# Fitting a minibinder to a DUF2479 domain-containing protein

One arginine stands out at the binding site of our target, a DUF2479 domain-containing protein from Eubacteriales. It places a positive charge among strands and helices that otherwise offer mostly nonpolar and acidic side chains.

Target: MKINEIKALDYQTDGDLLTIPFAETSVEAVLALDSAVLTVKTDAGDPVEVLAGYALKTATVAAADPTSVTAVYTRAVDGTAAALDTISARLVESEKENKLLKAQVSAATERSDFIEDCIAEMAVQVYNDEV

Starting two-helix binder: GREELERKLRALRRFLRKLRAQMMEVFGQWQAVRARAEAGENDPLVQRQRAILSKAFIQLHGQYMETKARAEEVREALS

Modelled complex:
């Protein structure tokens, strides 16, 4: 398989950690890799998975084979910390809002136009924040 | 042939669902981090998290639009 155009033997998730044993590469290539979105492709080039919001924690080069580089990534926001931050952000009635938003998303999964409108709204907010 | 195009369309639609799920998750995290930044947290960690999540969403959105266009091309080829 390939992940962001670098040969990978596998990928494994364990909580907030993602481990990728890269092959036929260099530590320099792995350090330069943009990991904001990691796209998993088959050897034929077909995308089959996407892993987003990771940052490189370590890159380990095998002593006997400098083209074998194991990368460990962490989520940019800890899944537990993200849940606590949502509650701790003092969204005072956020438990009710959060449940309502989740219900709205579930009800919309069958509606292509509504999903597209939600995606467009999210994009507008993110792009405007980038300035 | 037709069978190959139908398989390709199903694979593209499956990947679109994964992209949508990732965009929703990343956006939720981005909102939480943005709220922390607006509350006056000028922590370097918050700044880094915000930058990573913004970049991730923008890239996911780009892949989503590209994959959606490809799926439409295949669908039209089947009609």
């Amino acid at each position: 398989m390939k992940i962001n155009e670098i040969k990978a033997l596998d990928y494994q998730t364990d909580g907030d950690l993602l481990t990728i044993p890269f092959a036929e590469t260099s530590v320099e290539a792995v350090l330069a890799l943009d990991s904001a979105v990691l796209t998993v492709k088959t050897d034929a080039g077909d995308p089959v998975e996407v892993l987003a919001g990771y940052a490189l924690k370590t890159a380990t080069v095998a002593a006997a084979d400098p083209t074998s580089v194991t990368a460990v990534y962490t989520r940019a926001v800890d899944g537990t910390a993200a849940a606590l931050d949502t509650i701790s952000a003092r969204l005072v009635e956020s438990e009710k809002e959060n449940k309502l938003l989740k219900a709205q998303v579930s009800a919309a999964t069958e509606r292509s136009d509504f999903i597209e409108d939600c995606i467009a709204e999210m994009a507008v907010q993110v792009y405007n924040d980038e300035v | 042939g037709r069978e190959e195009l139908e398989r390709k369309l199903r694979a593209l639609r499956r990947f679109l669902r994964k992209l949508r799920a990732q965009m929703m998750e990343v956006f939720g995290q981005w909102q939480a981090v943005r709220a922390r930044a607006e509350a006056g947290e000028n922590d370097p960690l918050v700044q880094r998290q915000r930058a990573i999540l913004s970049k991730a969403f923008i890239q996911l959105h780009g892949q989503y639009m590209e994959t959606k266009a490809r799926a439409e091309e295949v669908r039209e080829a089947l009609s």

Every structure here is modeled, and every verdict on binding is computed rather than measured. Substitutions are made in the incumbent, the best binder so far, and carry forward only when a design replaces it.

## Leu15, Ile27, Phe36, Tyr56

Checked in silico, leucine in place of Phe15, isoleucine of Phe27, phenylalanine of Arg36 and tyrosine of Ala56 look like a large downgrade. Phe15 had covered the target's Pro47 through Val50, Phe27 its Met122 and Val126, and Ala56 its Ala36, while Arg36 paired with its Asp85. No reliable pose emerges to show which change matters.

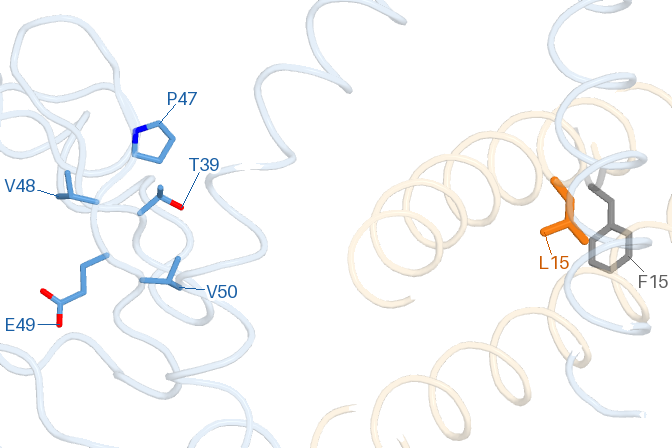
Leucine (orange) in place of Phe15 (gray), with target Thr39 and Pro47 through Val50 (blue). Only one of the repeated predictions is pictured each time, with dashes for its possible hydrogen bonds; the text follows the consensus of the predictions, so the two can differ.

## Tyr57, Arg72

With tyrosine in place of Phe57 and arginine in place of Glu72, the binder is predicted to bind more tightly and becomes the incumbent. The pose shifts, but this second-helix ring still meets target Met122, Ala123 and Val126, and adds a hydrogen bond to the target's Ile119 backbone. Position 72 makes no lasting contact, so the hydroxyl is the likelier contributor.

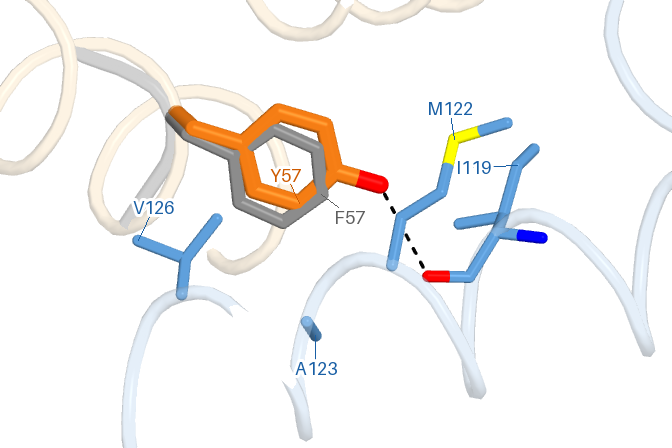
Tyrosine in place of Phe57, with target Ile119, Met122, Ala123 and Val126.

## Ile19, Arg24, Leu25, His30

The design with isoleucine in place of Leu19, arginine of Met24, leucine of Glu25 and histidine of Trp30 shows essentially unchanged predicted binding. The first helix loses its salt bridge to target Arg75, and Ile19 only grazes target Val50. New packing in a shifted pose may compensate: Arg24 meets target Tyr127, and His30 target Glu116.

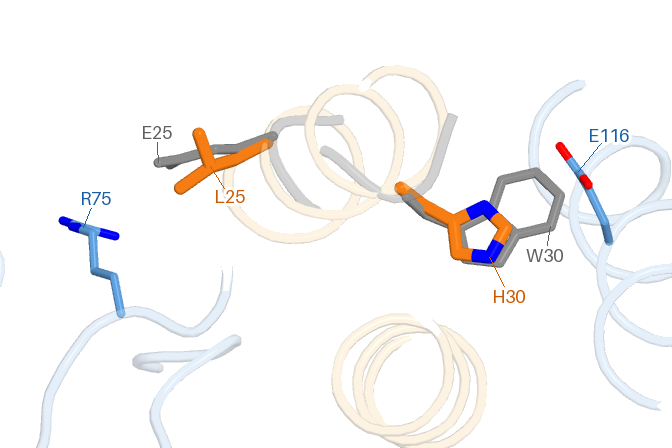
New His30 and Leu25, with target Arg75 and Glu116, old binder superimposed.

## Glu7, Pro24, Asn43, Met63

In silico, glutamate in place of Arg7, proline of Met24, asparagine of Asp43 and methionine of Gln63 look like a downgrade. Met63 touches target Thr39 without glutamine's hydrogen bond. Pro24 gives up contact with target Met122 and may distort the first helix. Positions 7 and 43 make no steady contact.

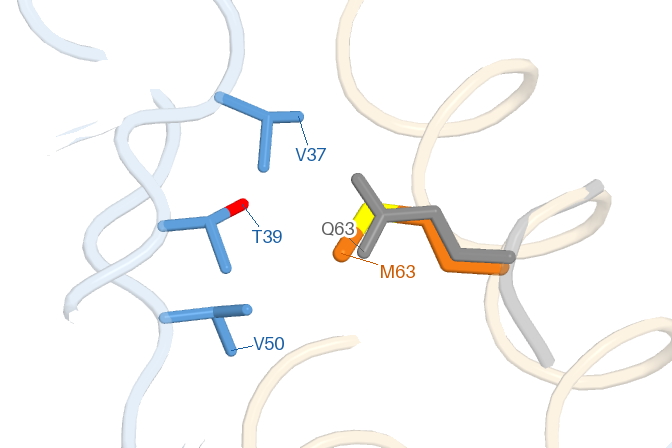
Methionine in place of Gln63, with target Val37, Thr39 and Val50, old binder superimposed.

## Phe19, Arg31, Leu32, Asn61

With phenylalanine in place of Leu19, arginine of Gln31, leucine of Ala32 and asparagine of His61, the binder is expected to bind less tightly. Arg31 gains a salt bridge to target Glu95, and Leu32 reaches target Ile87. These gains may be outweighed by packing lost against the target's Ala36, Gly53, Met122 and Ala123.

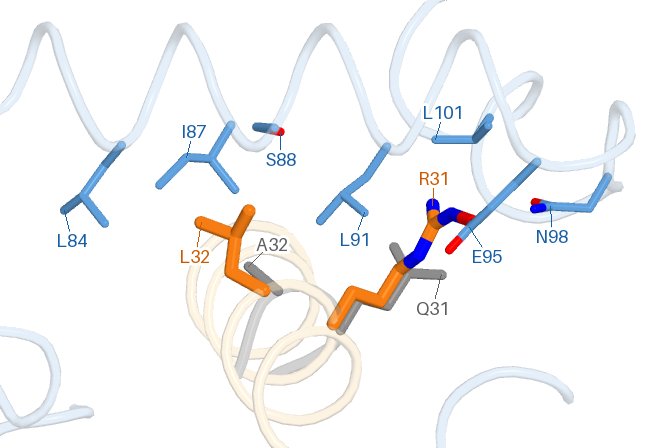
New Arg31 and Leu32, with target Ile87, Leu91 and Glu95.

## Asp29, Arg55

The design with aspartate in place of Gln29 and arginine in place of Lys55 shows about the same predicted binding. Gln29 only brushed target Arg75, whereas Asp29 pairs with it. Arg55 preserves lysine's bridge to target Asp34. An added salt bridge may barely repay the cost of shedding water.

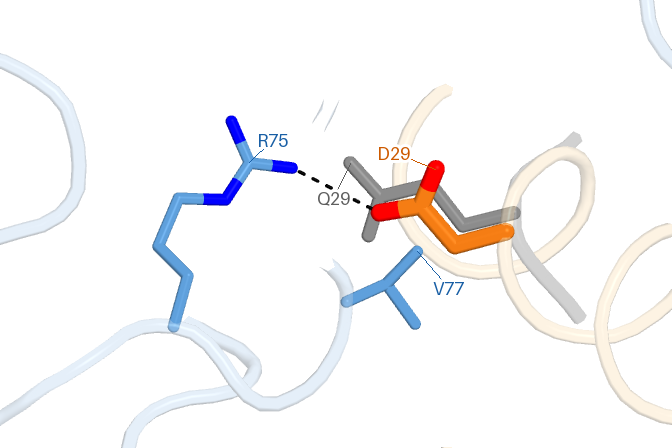
Aspartate in place of Gln29, with target Arg75 and Val77.

## Asp15, Asn25

Checked computationally, aspartate in place of Phe15 and asparagine in place of Glu25 look like a severe downgrade. No dependable pose results. A carboxylate probably suits the patch around target Val48 and Glu49 poorly, and asparagine lacks the charge that paired with target Arg75.

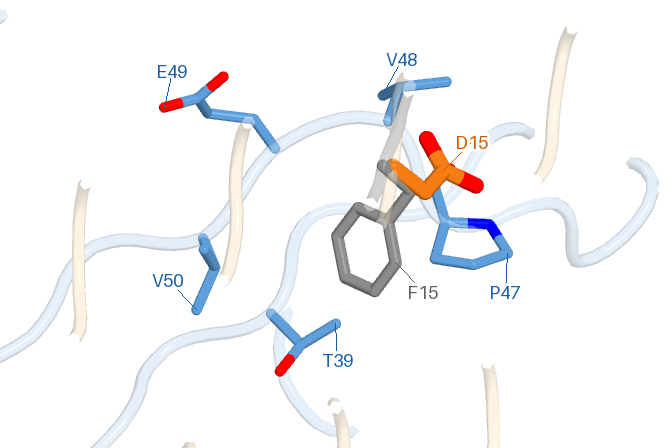
New Asp15 overlaid on the earlier pose, with target Pro47 through Val50.

## His20, Arg25, Asp29, Arg55

With histidine in place of Arg20, arginine of Glu25, aspartate of Gln29 and arginine of Lys55, the binder is predicted to bind more tightly and becomes the incumbent. As the pose shifts, position 20 moves from target Ile119 to target Met122. Arg25 lies against target Arg75, their repulsion perhaps eased by Asp29's salt bridge. Asp29 and Arg55 were neutral as a pair, so the gain seems to need His20, Arg25 or both.

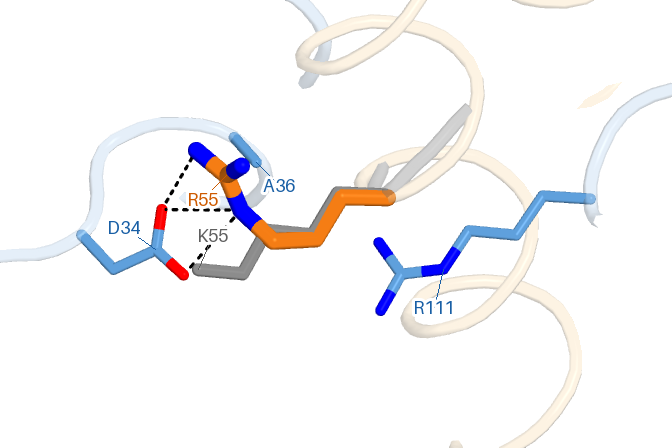
Arginine in place of Lys55, with target Asp34, Ala36 and Arg111, old binder superimposed.

## Tyr18, Ile34, Lys56, Ala60

The design with tyrosine in place of Lys18, isoleucine of Arg34, lysine of Ala56 and alanine of Leu60 shows sharply reduced predicted binding. It cannot be placed reliably. Plausible costs include losing salt bridges to target Glu49 and Glu116, crowding target Ala36, and uncovering target Val37 and Ala52.

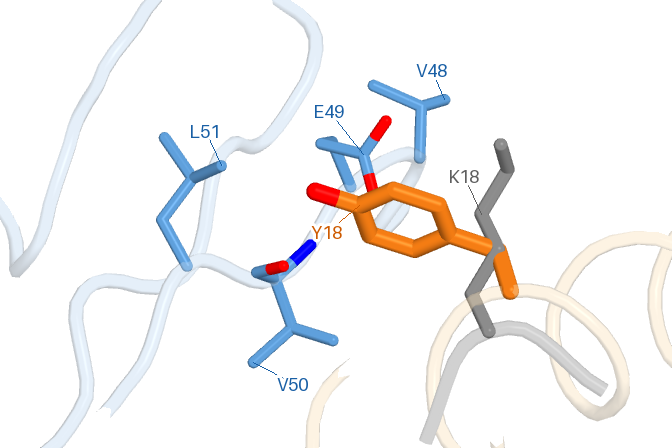
New Tyr18 overlaid on the earlier pose, with target Val48 through Leu51.

## Leu15, Ile19, Met49, Ile63

In silico, leucine in place of Phe15, isoleucine of Leu19, methionine of Gln49 and isoleucine of Gln63 look like a major downgrade. The pose is uncertain. The glutamines had hydrogen-bonded to the target's Ala76 and Val77 backbone and its Thr39, bonds their nonpolar replacements presumably forfeit.

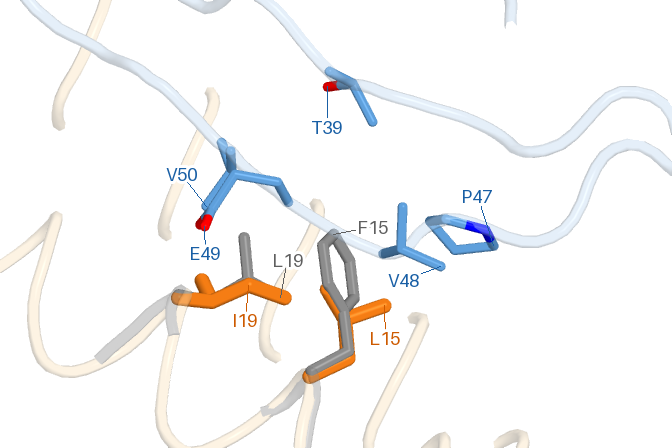
New Leu15 and Ile19 overlaid on the earlier pose, with target Pro47 through Val50.

## Glu25, Gln29, Met63, Glu65

With glutamate in place of Arg25, glutamine of Asp29, methionine of Gln63 and glutamate of Met65, the binder is expected to bind far less tightly. The bridge to target Arg75 passes from position 29 back to 25. Likelier culprits are the lost hydrogen bond to target Thr39 and, in this shifted pose, Glu65's approach to the like-charged target Glu116.

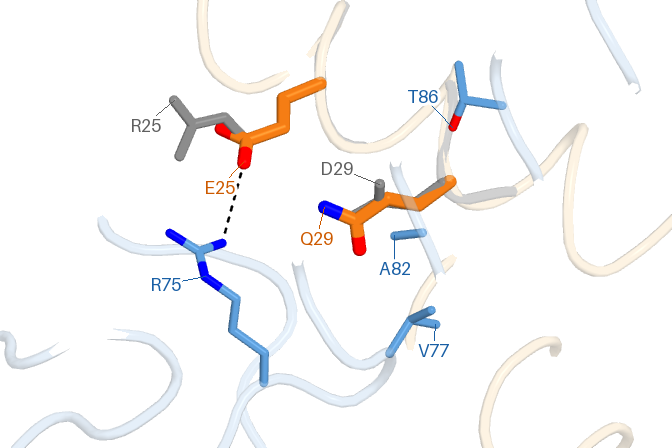
Restored Gln29 and Glu25, with target Arg75 and Val77, old binder superimposed.

## Leu15, Leu25

The design with leucine in place of both Phe15 and Arg25 shows greatly reduced predicted binding. Of the target stretch under the ring, Leu15 keeps only Pro47, and Leu25 lets go of target Arg75. The pose shifts, and either loss could be responsible.

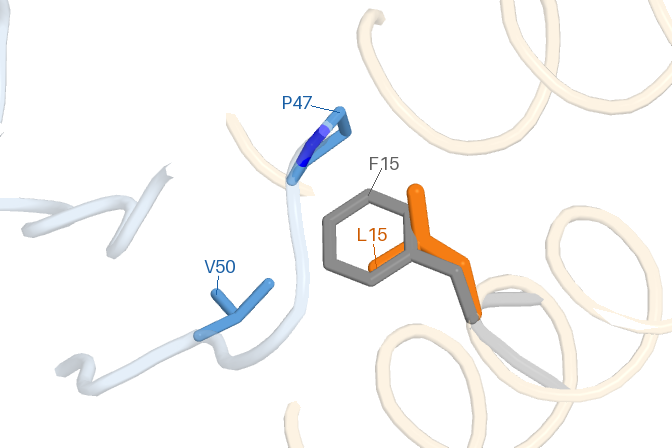
Leucine in place of Phe15, with target Pro47 and Val50, old binder superimposed.

## Asn15, Phe24, Leu52, Ile59

Checked computationally, asparagine in place of Phe15, phenylalanine of Met24, leucine of Ile52 and isoleucine of Gln59 look like a large downgrade. Phe24 and Leu52 gain packing, but small, polar Asn15 scarcely reaches target Pro47 and Val50. Hydrogen bonds to target Asp34 and Thr39 also vanish, and the extra packing apparently cannot compensate.

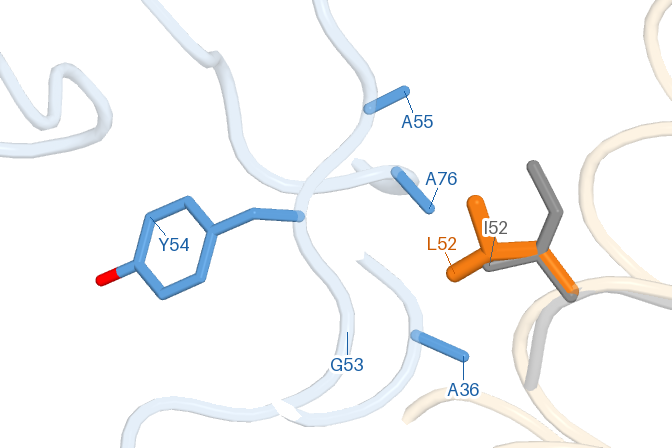
Leucine in place of Ile52, with target Ala36, Gly53 and Tyr54, old binder superimposed.

## Met15, Tyr30

With methionine in place of Phe15 and tyrosine in place of Trp30, the binder is predicted to bind less tightly. Met15 keeps the ring's partners, while position 30 trades a hydrogen bond with target Ser112 for one with target Glu130. The contacts alone do not explain the decline.

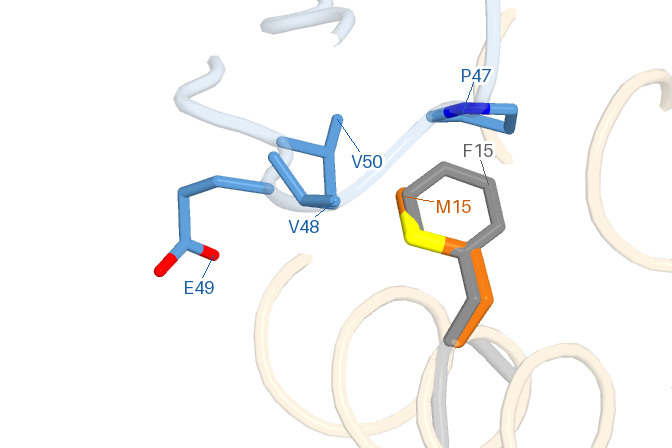
Methionine in place of Phe15, with target Pro47 through Val50, old binder superimposed.

## Trp47, Leu56

The design with tryptophan in place of Gln47 and leucine in place of Ala56 shows much weaker predicted binding. Position 47 loses target Val105. Ala56 sat against target Ala36, whereas leucine meets target Ala52 and Leu91. Its bulk may drive the accompanying shift, which costs packing on target Ala76.

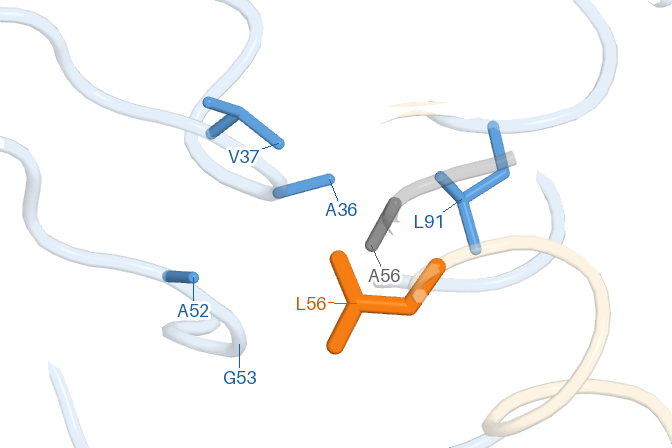
Leucine in place of Ala56, with target Ala36, Ala52 and Leu91.

## Leu48, Thr54, Ala61, Glu65

In silico, leucine in place of Arg48, threonine of Ser54, alanine of His61 and glutamate of Met65 look like an upgrade, giving a new incumbent. Ser54 touched target Arg111. In the shifted pose, threonine, with both hydroxyl and methyl groups, hydrogen-bonds to target Glu116 and rests against target Ile119. His20 also gains a bond to the target's Val126 backbone. The other new residues make little contact but may encourage the shift.

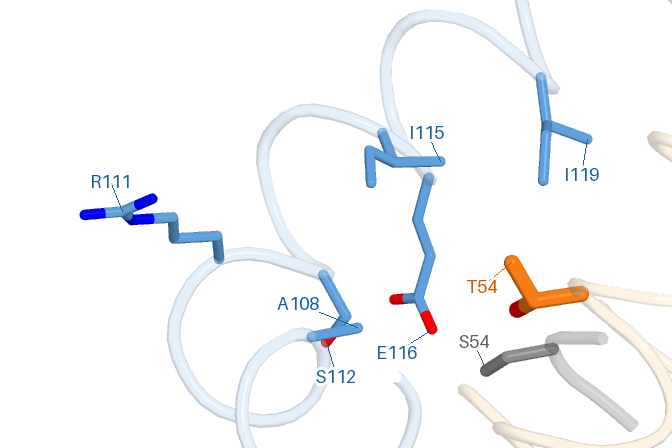
Threonine in place of Ser54, with target Arg111, Glu116 and Ile119.

## Met15, Met29, Glu45, Phe57

With methionine in place of both Phe15 and Asp29, glutamate of Leu45 and phenylalanine of Tyr57, the binder is expected to bind far less tightly. Met29 loses the bridge to target Arg75, and Phe57 the bond to the target's Ala123 backbone. Glu45 largely abandons target Thr80, Ala81 and Leu84. These losses probably add up.

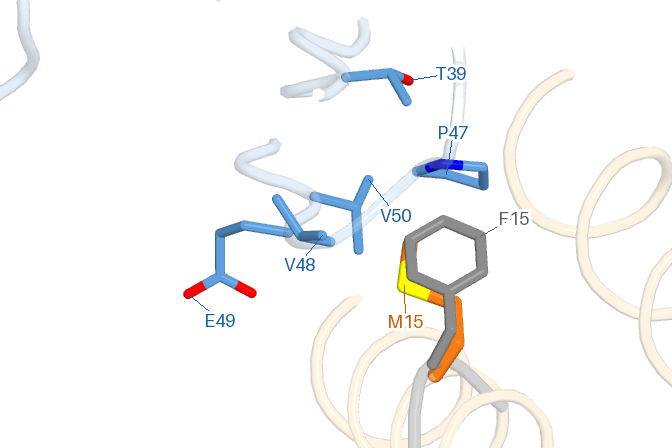
Methionine in place of Phe15, with target Thr39 and Pro47 through Val50.

## Met15, Gln30, Glu49, Asp55

The design with methionine in place of Phe15, glutamine of Trp30, glutamate of Gln49 and aspartate of Arg55 shows greatly reduced predicted binding. No trustworthy pose emerges. Asp55 may repel arginine's former partner, target Asp34, and glutamine offers less surface than tryptophan laid against target Glu116 and Ile119.

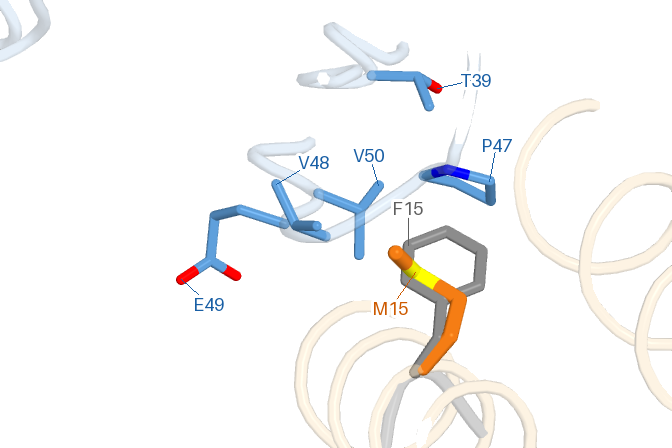
New Met15 overlaid on the earlier pose, with target Pro47 through Val50.

## What this target wants

The best design, predicted to bind far better than the start, carries His20, Arg25, Asp29, Leu48, Thr54, Arg55, Tyr57, Ala61, Glu65 and Arg72.

Its sequence: GREELERKLRALRRFLRKLHAQMMRVFGDWQAVRARAEAGENDPLVQLQRAILTRAYIQLAGQYEETKARAREVREALS

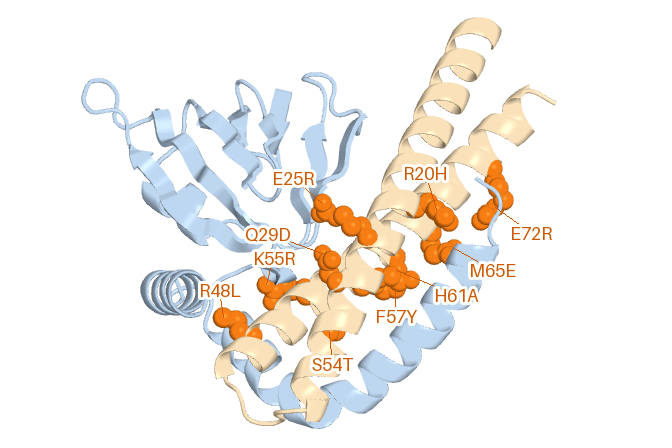
The final complex, target pale blue and binder pale orange, with substituted side chains as orange spheres.

On the first helix, the predictions favor phenylalanine at 15, spanning target Pro47 through Val50. Every design replacing it fares worse, although none changes it alone. They also favor an acidic partner for target Arg75, here Asp29 in combination with Arg25 and His20.

On the second helix, they favor side chains that both pack and hydrogen-bond, with Thr54 and Tyr57 along the target helix from Glu116 to Ala123. The best design retains glutamines at 49, 59 and 63 for hydrogen bonds, a positive charge at 55 for target Asp34, and leucines at 45 and 60 for nonpolar patches.

As far as grouped substitutions can tell, the predictions disfavor bulk at 56, proline within the first helix, and trading established hydrogen bonds for nonpolar contact.